# A nanobody at the surface of a bacteriocin immunity protein

The target is a bacteriocin immunity protein from Lactiplantibacillus.

Target sequence: MMKQQQKLARLTTVNQLLEQLNTSVPIEKVEIRKLISQAYATINQPDSVTKRYQQIPDAINELIGQLQVMAVAKKYHFSSEQDQLIANLTTSTNKMFAHGWYGLIAMSGIGK

Starting nanobody, numbered sequentially along the chain: EVQLVESGGGLVQAGGSLRLSCVASGITTSLNDMAWYRQPPGNERDWVATIFGDTTLYADSVKGRFTVSRDNAKNTLYLQMNSLEPEDTATYYCWDPKNLIWGQGTLVTVSS

All structures and binding effects here are computed predictions, which only experiments could confirm.

## The CDR loops against the target's helices and loops

We began with three binder swaps: Thr50 to Arg, Trp95 to Phe and Pro97 to Lys. Thr50 had grazed the target's Ala41. Trp95 had hydrogen-bonded to the backbone of target Asn44 and lain against Gln45 and Pro46, with Pro97 also touching Asn44. The variant ranked far lower than the start and could not be placed reliably. Phe lacks the indole NH that can donate such a bond, though any swap could have been responsible.

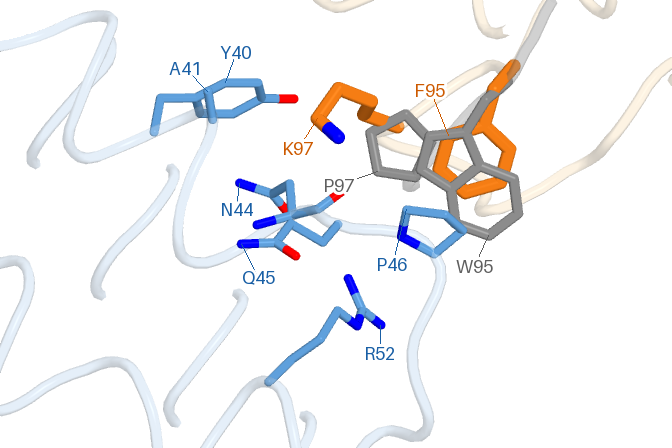
Pro97 to Lys and Trp95 to Phe, overlaid on the earlier pose near target Asn44 and Pro46, with old side chains gray, new ones orange and target residues blue. These views use one predicted model apiece and draw its polar contacts as dashes; the text counts only contacts that most of the models share.

Next came Phe52 to Tyr, Asp54 to Ser and Leu100 to Gln. Phe52 had nestled among the target's Leu18, Glu19, Asn22, Ser37 and Tyr40, while Asp54 met target Ile27 and Leu100 skimmed target Arg52. The calculation strongly disfavored this set, leaving its placement uncertain. Tyrosine's hydroxyl may have been hard to accommodate.

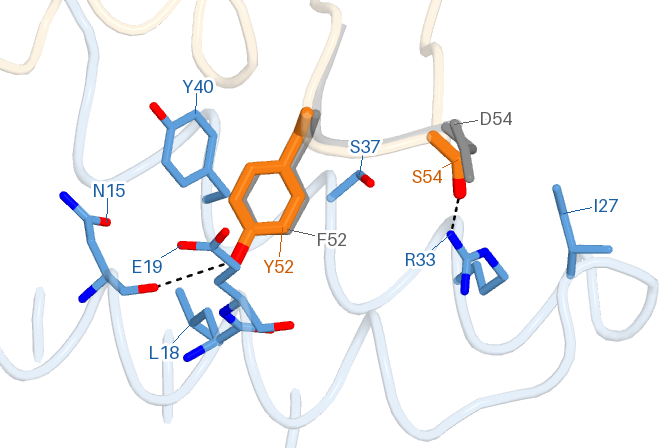
Phe52 to Tyr and Asp54 to Ser near target Leu18, Ile27 and Tyr40.

Asp33 to Lys was paired with Phe52 to Trp. Asp33 had rested on the target's Tyr40, close to the like-charged Glu19, beside Phe52's site. The pair ranked lower, with no dependable pose. Reversing the charge was evidently not enough, perhaps because Trp crowded that site.

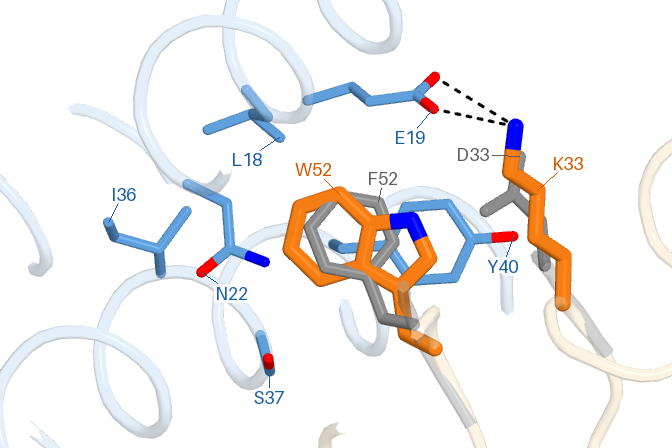
Phe52 to Trp and Asp33 to Lys near target Glu19 and Tyr40.

Another variant combined Asp33 to Asn, Lys98 to Arg and Leu100 to Asp. Asp33 and Lys98 had both faced target Glu19, the latter in a salt bridge, and Leu100 had brushed target Arg52. The combination was predicted to be neutral and was not kept. Asn33 hydrogen-bonded to Glu19, Arg98 preserved the bridge, and binder Asp54 gained one with target Arg33. Trp95 lost its hydrogen bond, however, so gains and losses may have cancelled.

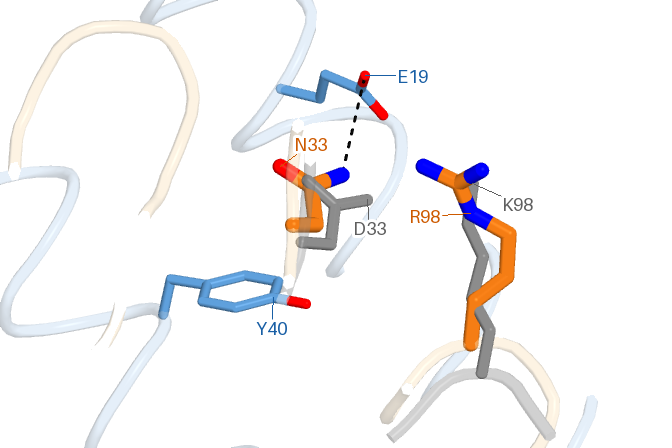
Asp33 to Asn and Lys98 to Arg beside target Glu19 and Tyr40.

Thr55 to Ser, Pro97 to Asp and Leu100 to Tyr altered residues that had touched the target's Ser37, Asn44 and, faintly, Arg52. This variant ranked much lower and yielded no trustworthy pose. Losing proline's rigidity might have loosened CDR3, but that swap was not isolated.

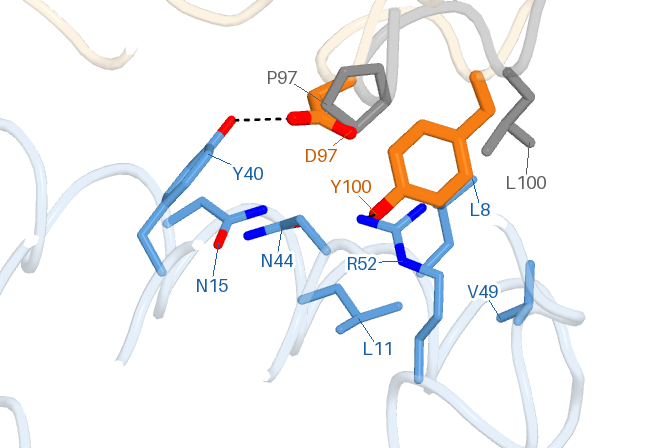
Pro97 to Asp and Leu100 to Tyr near target Asn44 and Arg52.

## Binder positions 33, 52 and 57

Phe52 to Leu came with Leu57 to Met. Phe52 had spanned the helical surface from target Leu18 to Tyr40, and Leu57 had covered target Lys34, Ser37 and Gln38. The swaps were predicted to weaken binding greatly, and the pose became unreliable. Both were hydrophobic replacements, suggesting that shape mattered too.

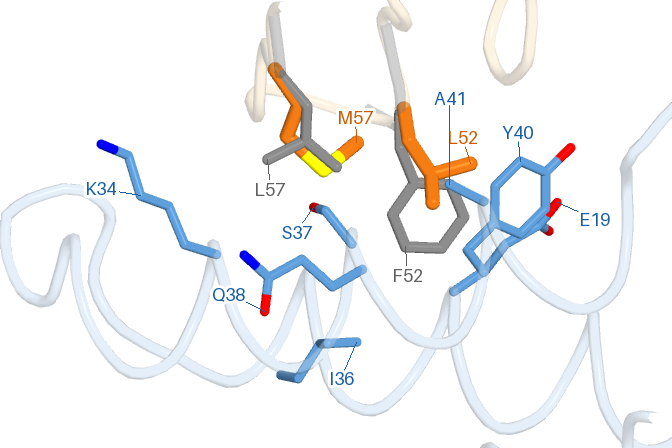
Phe52 to Leu and Leu57 to Met, overlaid on the earlier pose near target Ser37 and Tyr40.

Then came Asp33 to Phe, beside target Glu19 and Tyr40, with Leu57 to Glu, over target Lys34, Ser37 and Gln38. The calculation disfavored the pair and offered no firm placement. Glu could in principle pair with Lys34, but may have replaced a useful nonpolar contact.

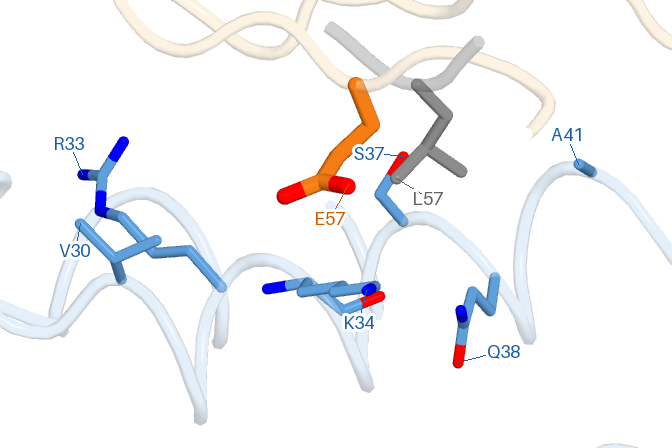
Leu57 to Glu near target Lys34, Ser37 and Gln38.

Phe52 to His was tried alone, changing the ring between target Leu18 and Tyr40. It ranked far below the start, without a credible pose. In these surroundings, a smaller, more polar ring apparently could not substitute for Phe.

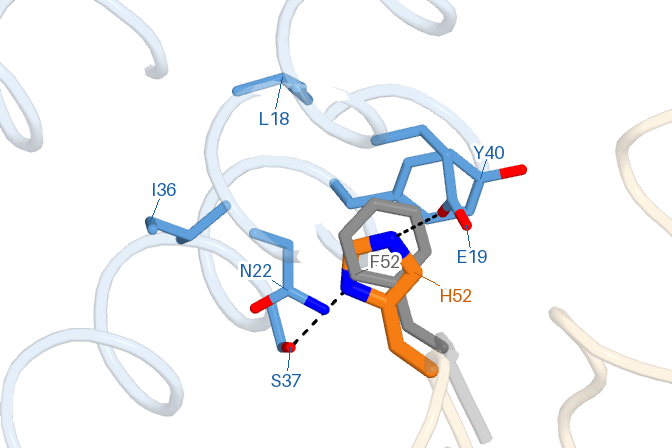
Phe52 to His among target Leu18, Asn22, Ser37 and Tyr40.

Asp33 to Met removed the negative charge near target Glu19, at the contact with Tyr40. It was predicted to be deleterious, and its position on the target was unclear. Simply removing the repulsion did not seem sufficient.

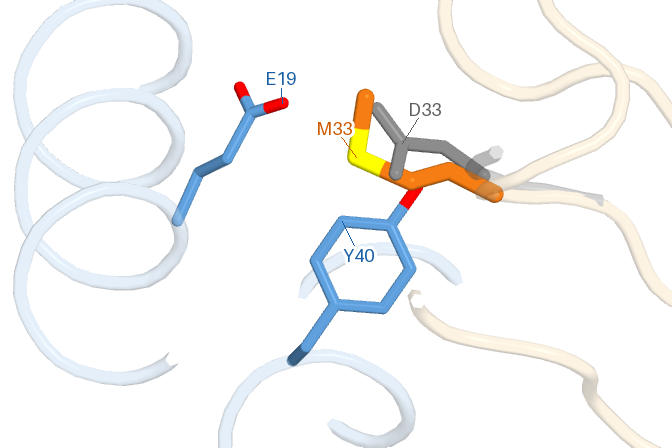
Asp33 to Met beside target Glu19 and Tyr40.

Asp33 to Trp put a large ring at that same contact with target Glu19 and Tyr40. The variant ranked far lower, with no convincing pose. Its bulk may have been too much for the space.

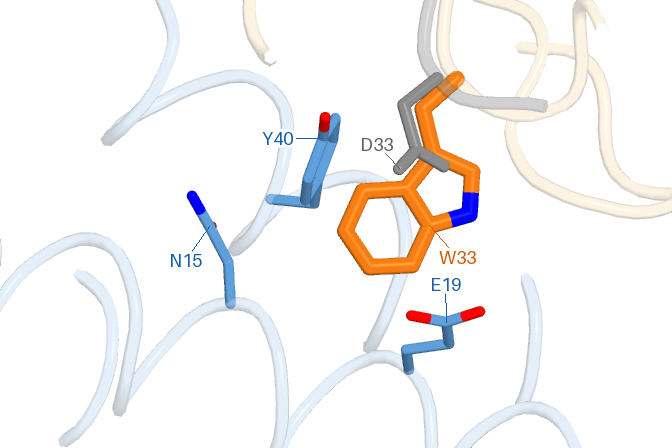
Asp33 to Trp near target Asn15, Glu19 and Tyr40.

Asp33 to Asn returned alongside Leu100 to Gly, again changing the neighbor of target Glu19 and the faint contact with target Arg52. This variant ranked higher and became the running best. Asn33 hydrogen-bonded to Glu19 and stayed against target Tyr40. Gly100 made no lasting contact, while Pro97's backbone gained a hydrogen bond to Arg52. An amide plausibly relieved the repulsion while keeping aspartate's size, although Asn had also appeared in a neutral variant, and Gly may have contributed.

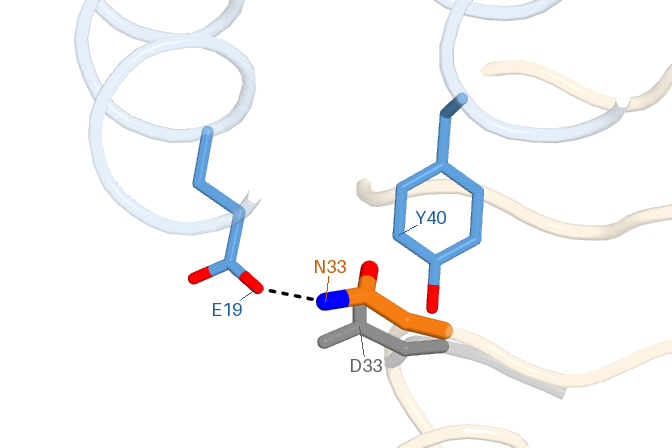
Asp33 to Asn beside target Glu19 and Tyr40.

## The target's Asn44 loop and neighboring helix

On this new background, Trp95 to Leu replaced the ring that had bonded to the backbone of target Asn44 and covered Gln45 and Pro46. The swap was predicted to be strongly deleterious, and no reliable pose emerged. Leucine offers neither a broad flat face nor a side-chain donor, which probably explains the loss.

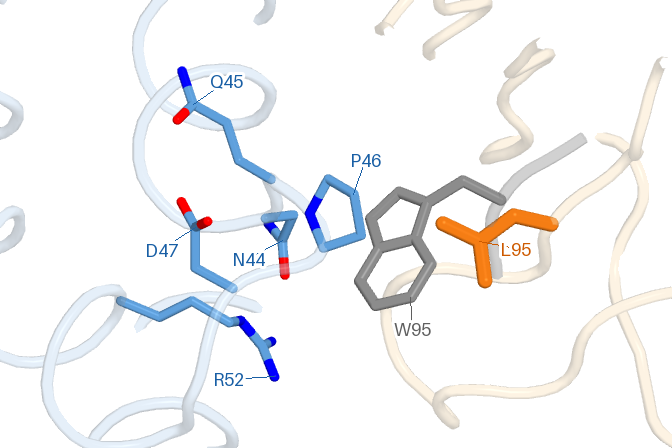
Trp95 to Leu near target Asn44, Gln45 and Pro46.

Leu57 to Val shortened the side chain lying across target Lys34, Ser37 and Gln38. The calculation favored it, and it joined the running best. Val57 kept the first two contacts. Binder Trp47, Thr50 and Thr55 gained contacts with target Ala41, Tyr40 and Lys34, respectively, though Pro97's hydrogen bond disappeared. The compact side chain may have let its neighbors settle closer to the helix.

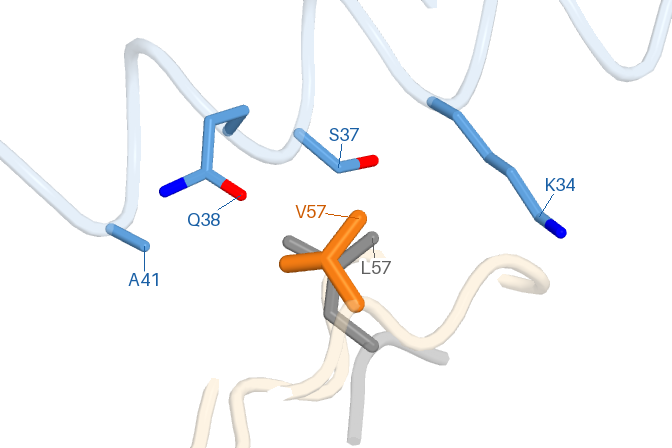
Leu57 to Val near target Lys34, Ser37 and Gln38.

Asn33 to Asp, Thr50 to Asn and Phe52 to Trp changed three residues touching target Tyr40. Asn33 had also bonded to target Glu19, and Thr50 had reached target Ala41. The variant ranked far below the running best and could not be positioned with confidence. Restored repulsion and crowding were both plausible causes.

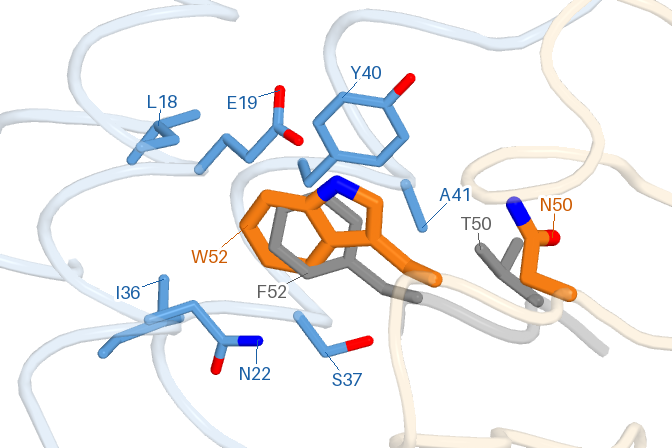
Phe52 to Trp and Thr50 to Asn near target Tyr40 and Ala41.

Thr29 to Lys, Phe52 to His and Gly100 to Asp followed. Of the old residues, only Phe52 had steadily touched the target, around Leu18, Glu19, Asn22, Ser37 and Tyr40. The set was predicted to strengthen binding and became the running best.

His52 kept those contacts except Glu19, hydrogen-bonded to target Ser37 and made a backbone hydrogen bond with target Asn22. Lys29 made no lasting contact, and Asp100 only grazed target Arg52. Pro97 regained its bond to Arg52, while Trp95 still touched target Asn44 but no longer bonded to it. Since His alone had ranked far lower on the starting design, its fit probably depended on the other swaps, earlier or simultaneous.

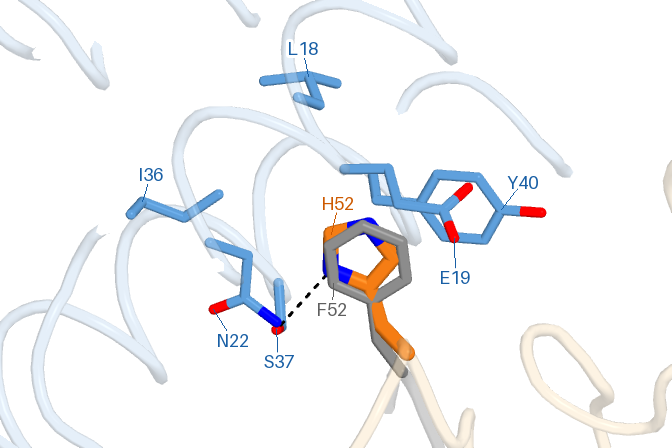
Phe52 to His among target Leu18, Asn22, Ser37 and Tyr40.

## CDR3 and the edges of the interface

Asn99 to Ser changed a residue with no steady hold on the target. It was predicted to be neutral and was not carried forward. Ser99 made no regular contact either, which likely explains the indifference.

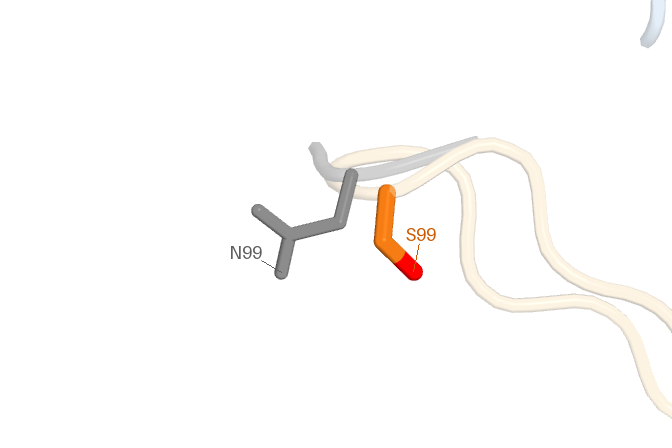
Asn99 to Ser, with no target residue close enough to draw.

We then saw Asn33 to Phe, Pro97 to Ile and Asp100 to Glu. By now Asn33 touched only target Tyr40, Pro97's backbone bonded to target Arg52, and Asp100 skimmed that arginine. The variant ranked about level, so the running best stood. Phe33 met target Glu19 and Tyr40, and Ile97 met Tyr40 and Asn44. Glu100 and Lys98 formed salt bridges with Arg52 and Glu19, respectively, but the bond from position 97 was lost. The contacts do not clearly explain why these gains brought no benefit.

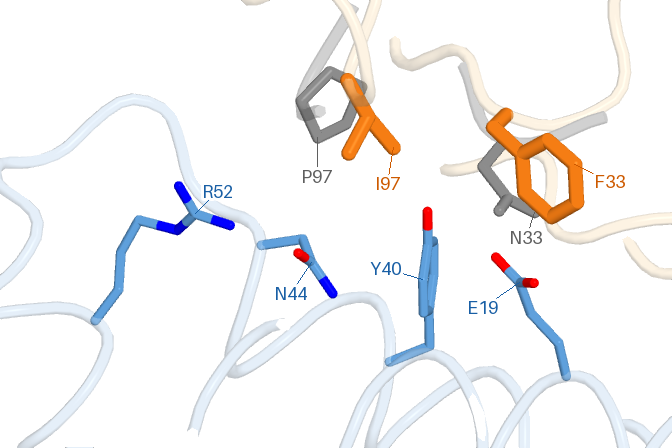
Pro97 to Ile and Asn33 to Phe near target Glu19, Tyr40 and Asn44.

Gly53 to Gln, Thr55 to Val and Pro97 to Trp came together. Gly53 had made no steady contact, Thr55 had hydrogen-bonded to target Arg33 while touching Lys34 and Ser37, and Pro97 had bonded to target Arg52. The calculation strongly disfavored the variant, and its pose was doubtful. Val lacks threonine's hydroxyl, and the other swaps added bulk, so several causes were possible.

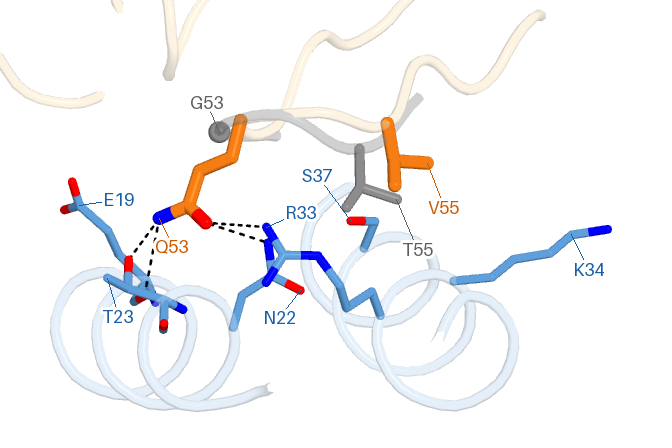
Thr55 to Val and Gly53 to Gln near target Asn22, Arg33 and Ser37.

## The whole interface

The overall best carried Thr29 to Lys, Asp33 to Asn, Phe52 to His, Leu57 to Val and Leu100 to Asp. It ranked far higher than the start, with a confidently predicted interface.

Final sequence: EVQLVESGGGLVQAGGSLRLSCVASGITKSLNNMAWYRQPPGNERDWVATIHGDTTVYADSVKGRFTVSRDNAKNTLYLQMNSLEPEDTATYYCWDPKNDIWGQGTLVTVSS

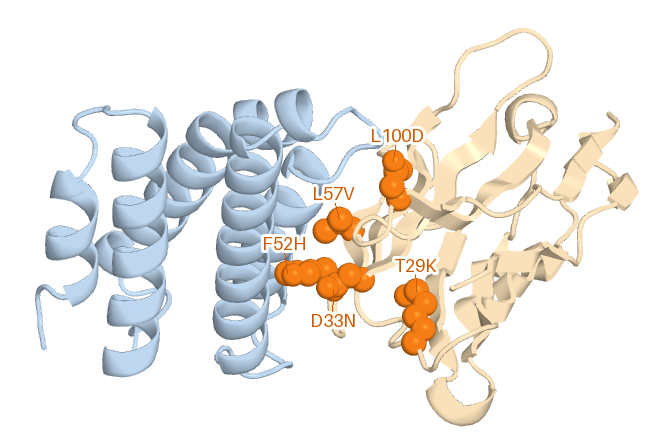
The final complex, with the target pale blue, the binder pale orange and side chains that differ from the start as orange spheres.

The predictions favor a close fit to the target's helices. At binder position 52, that means a modest ring against target Leu18, Asn22, Ser37 and Tyr40: Phe initially, or His in the later background. They favor compact Val57 over target Lys34, Ser37 and Gln38, and keep small, hydroxyl-bearing Thr55 by target Arg33. Small, neutral Asn33 suits the site by target Glu19 and Tyr40, although Phe was tolerated in one combination.

At the target's Asn44 to Pro46 loop, the predictions favor broad, aromatic Trp95, supported by framework Tyr37 and Trp102. Binder positions 29, 99 and 100 made little contact in the final design and look more permissive.

The calculations argue against shrinking Trp95, placing Met or Trp at binder position 33 and, less directly, keeping an acid there. Variants with Tyr, Trp or Leu at binder position 52 all ranked lower, though always with other swaps. Extra salt bridges did not guarantee a higher rank, and a side chain's predicted value could depend on the rest of the binder.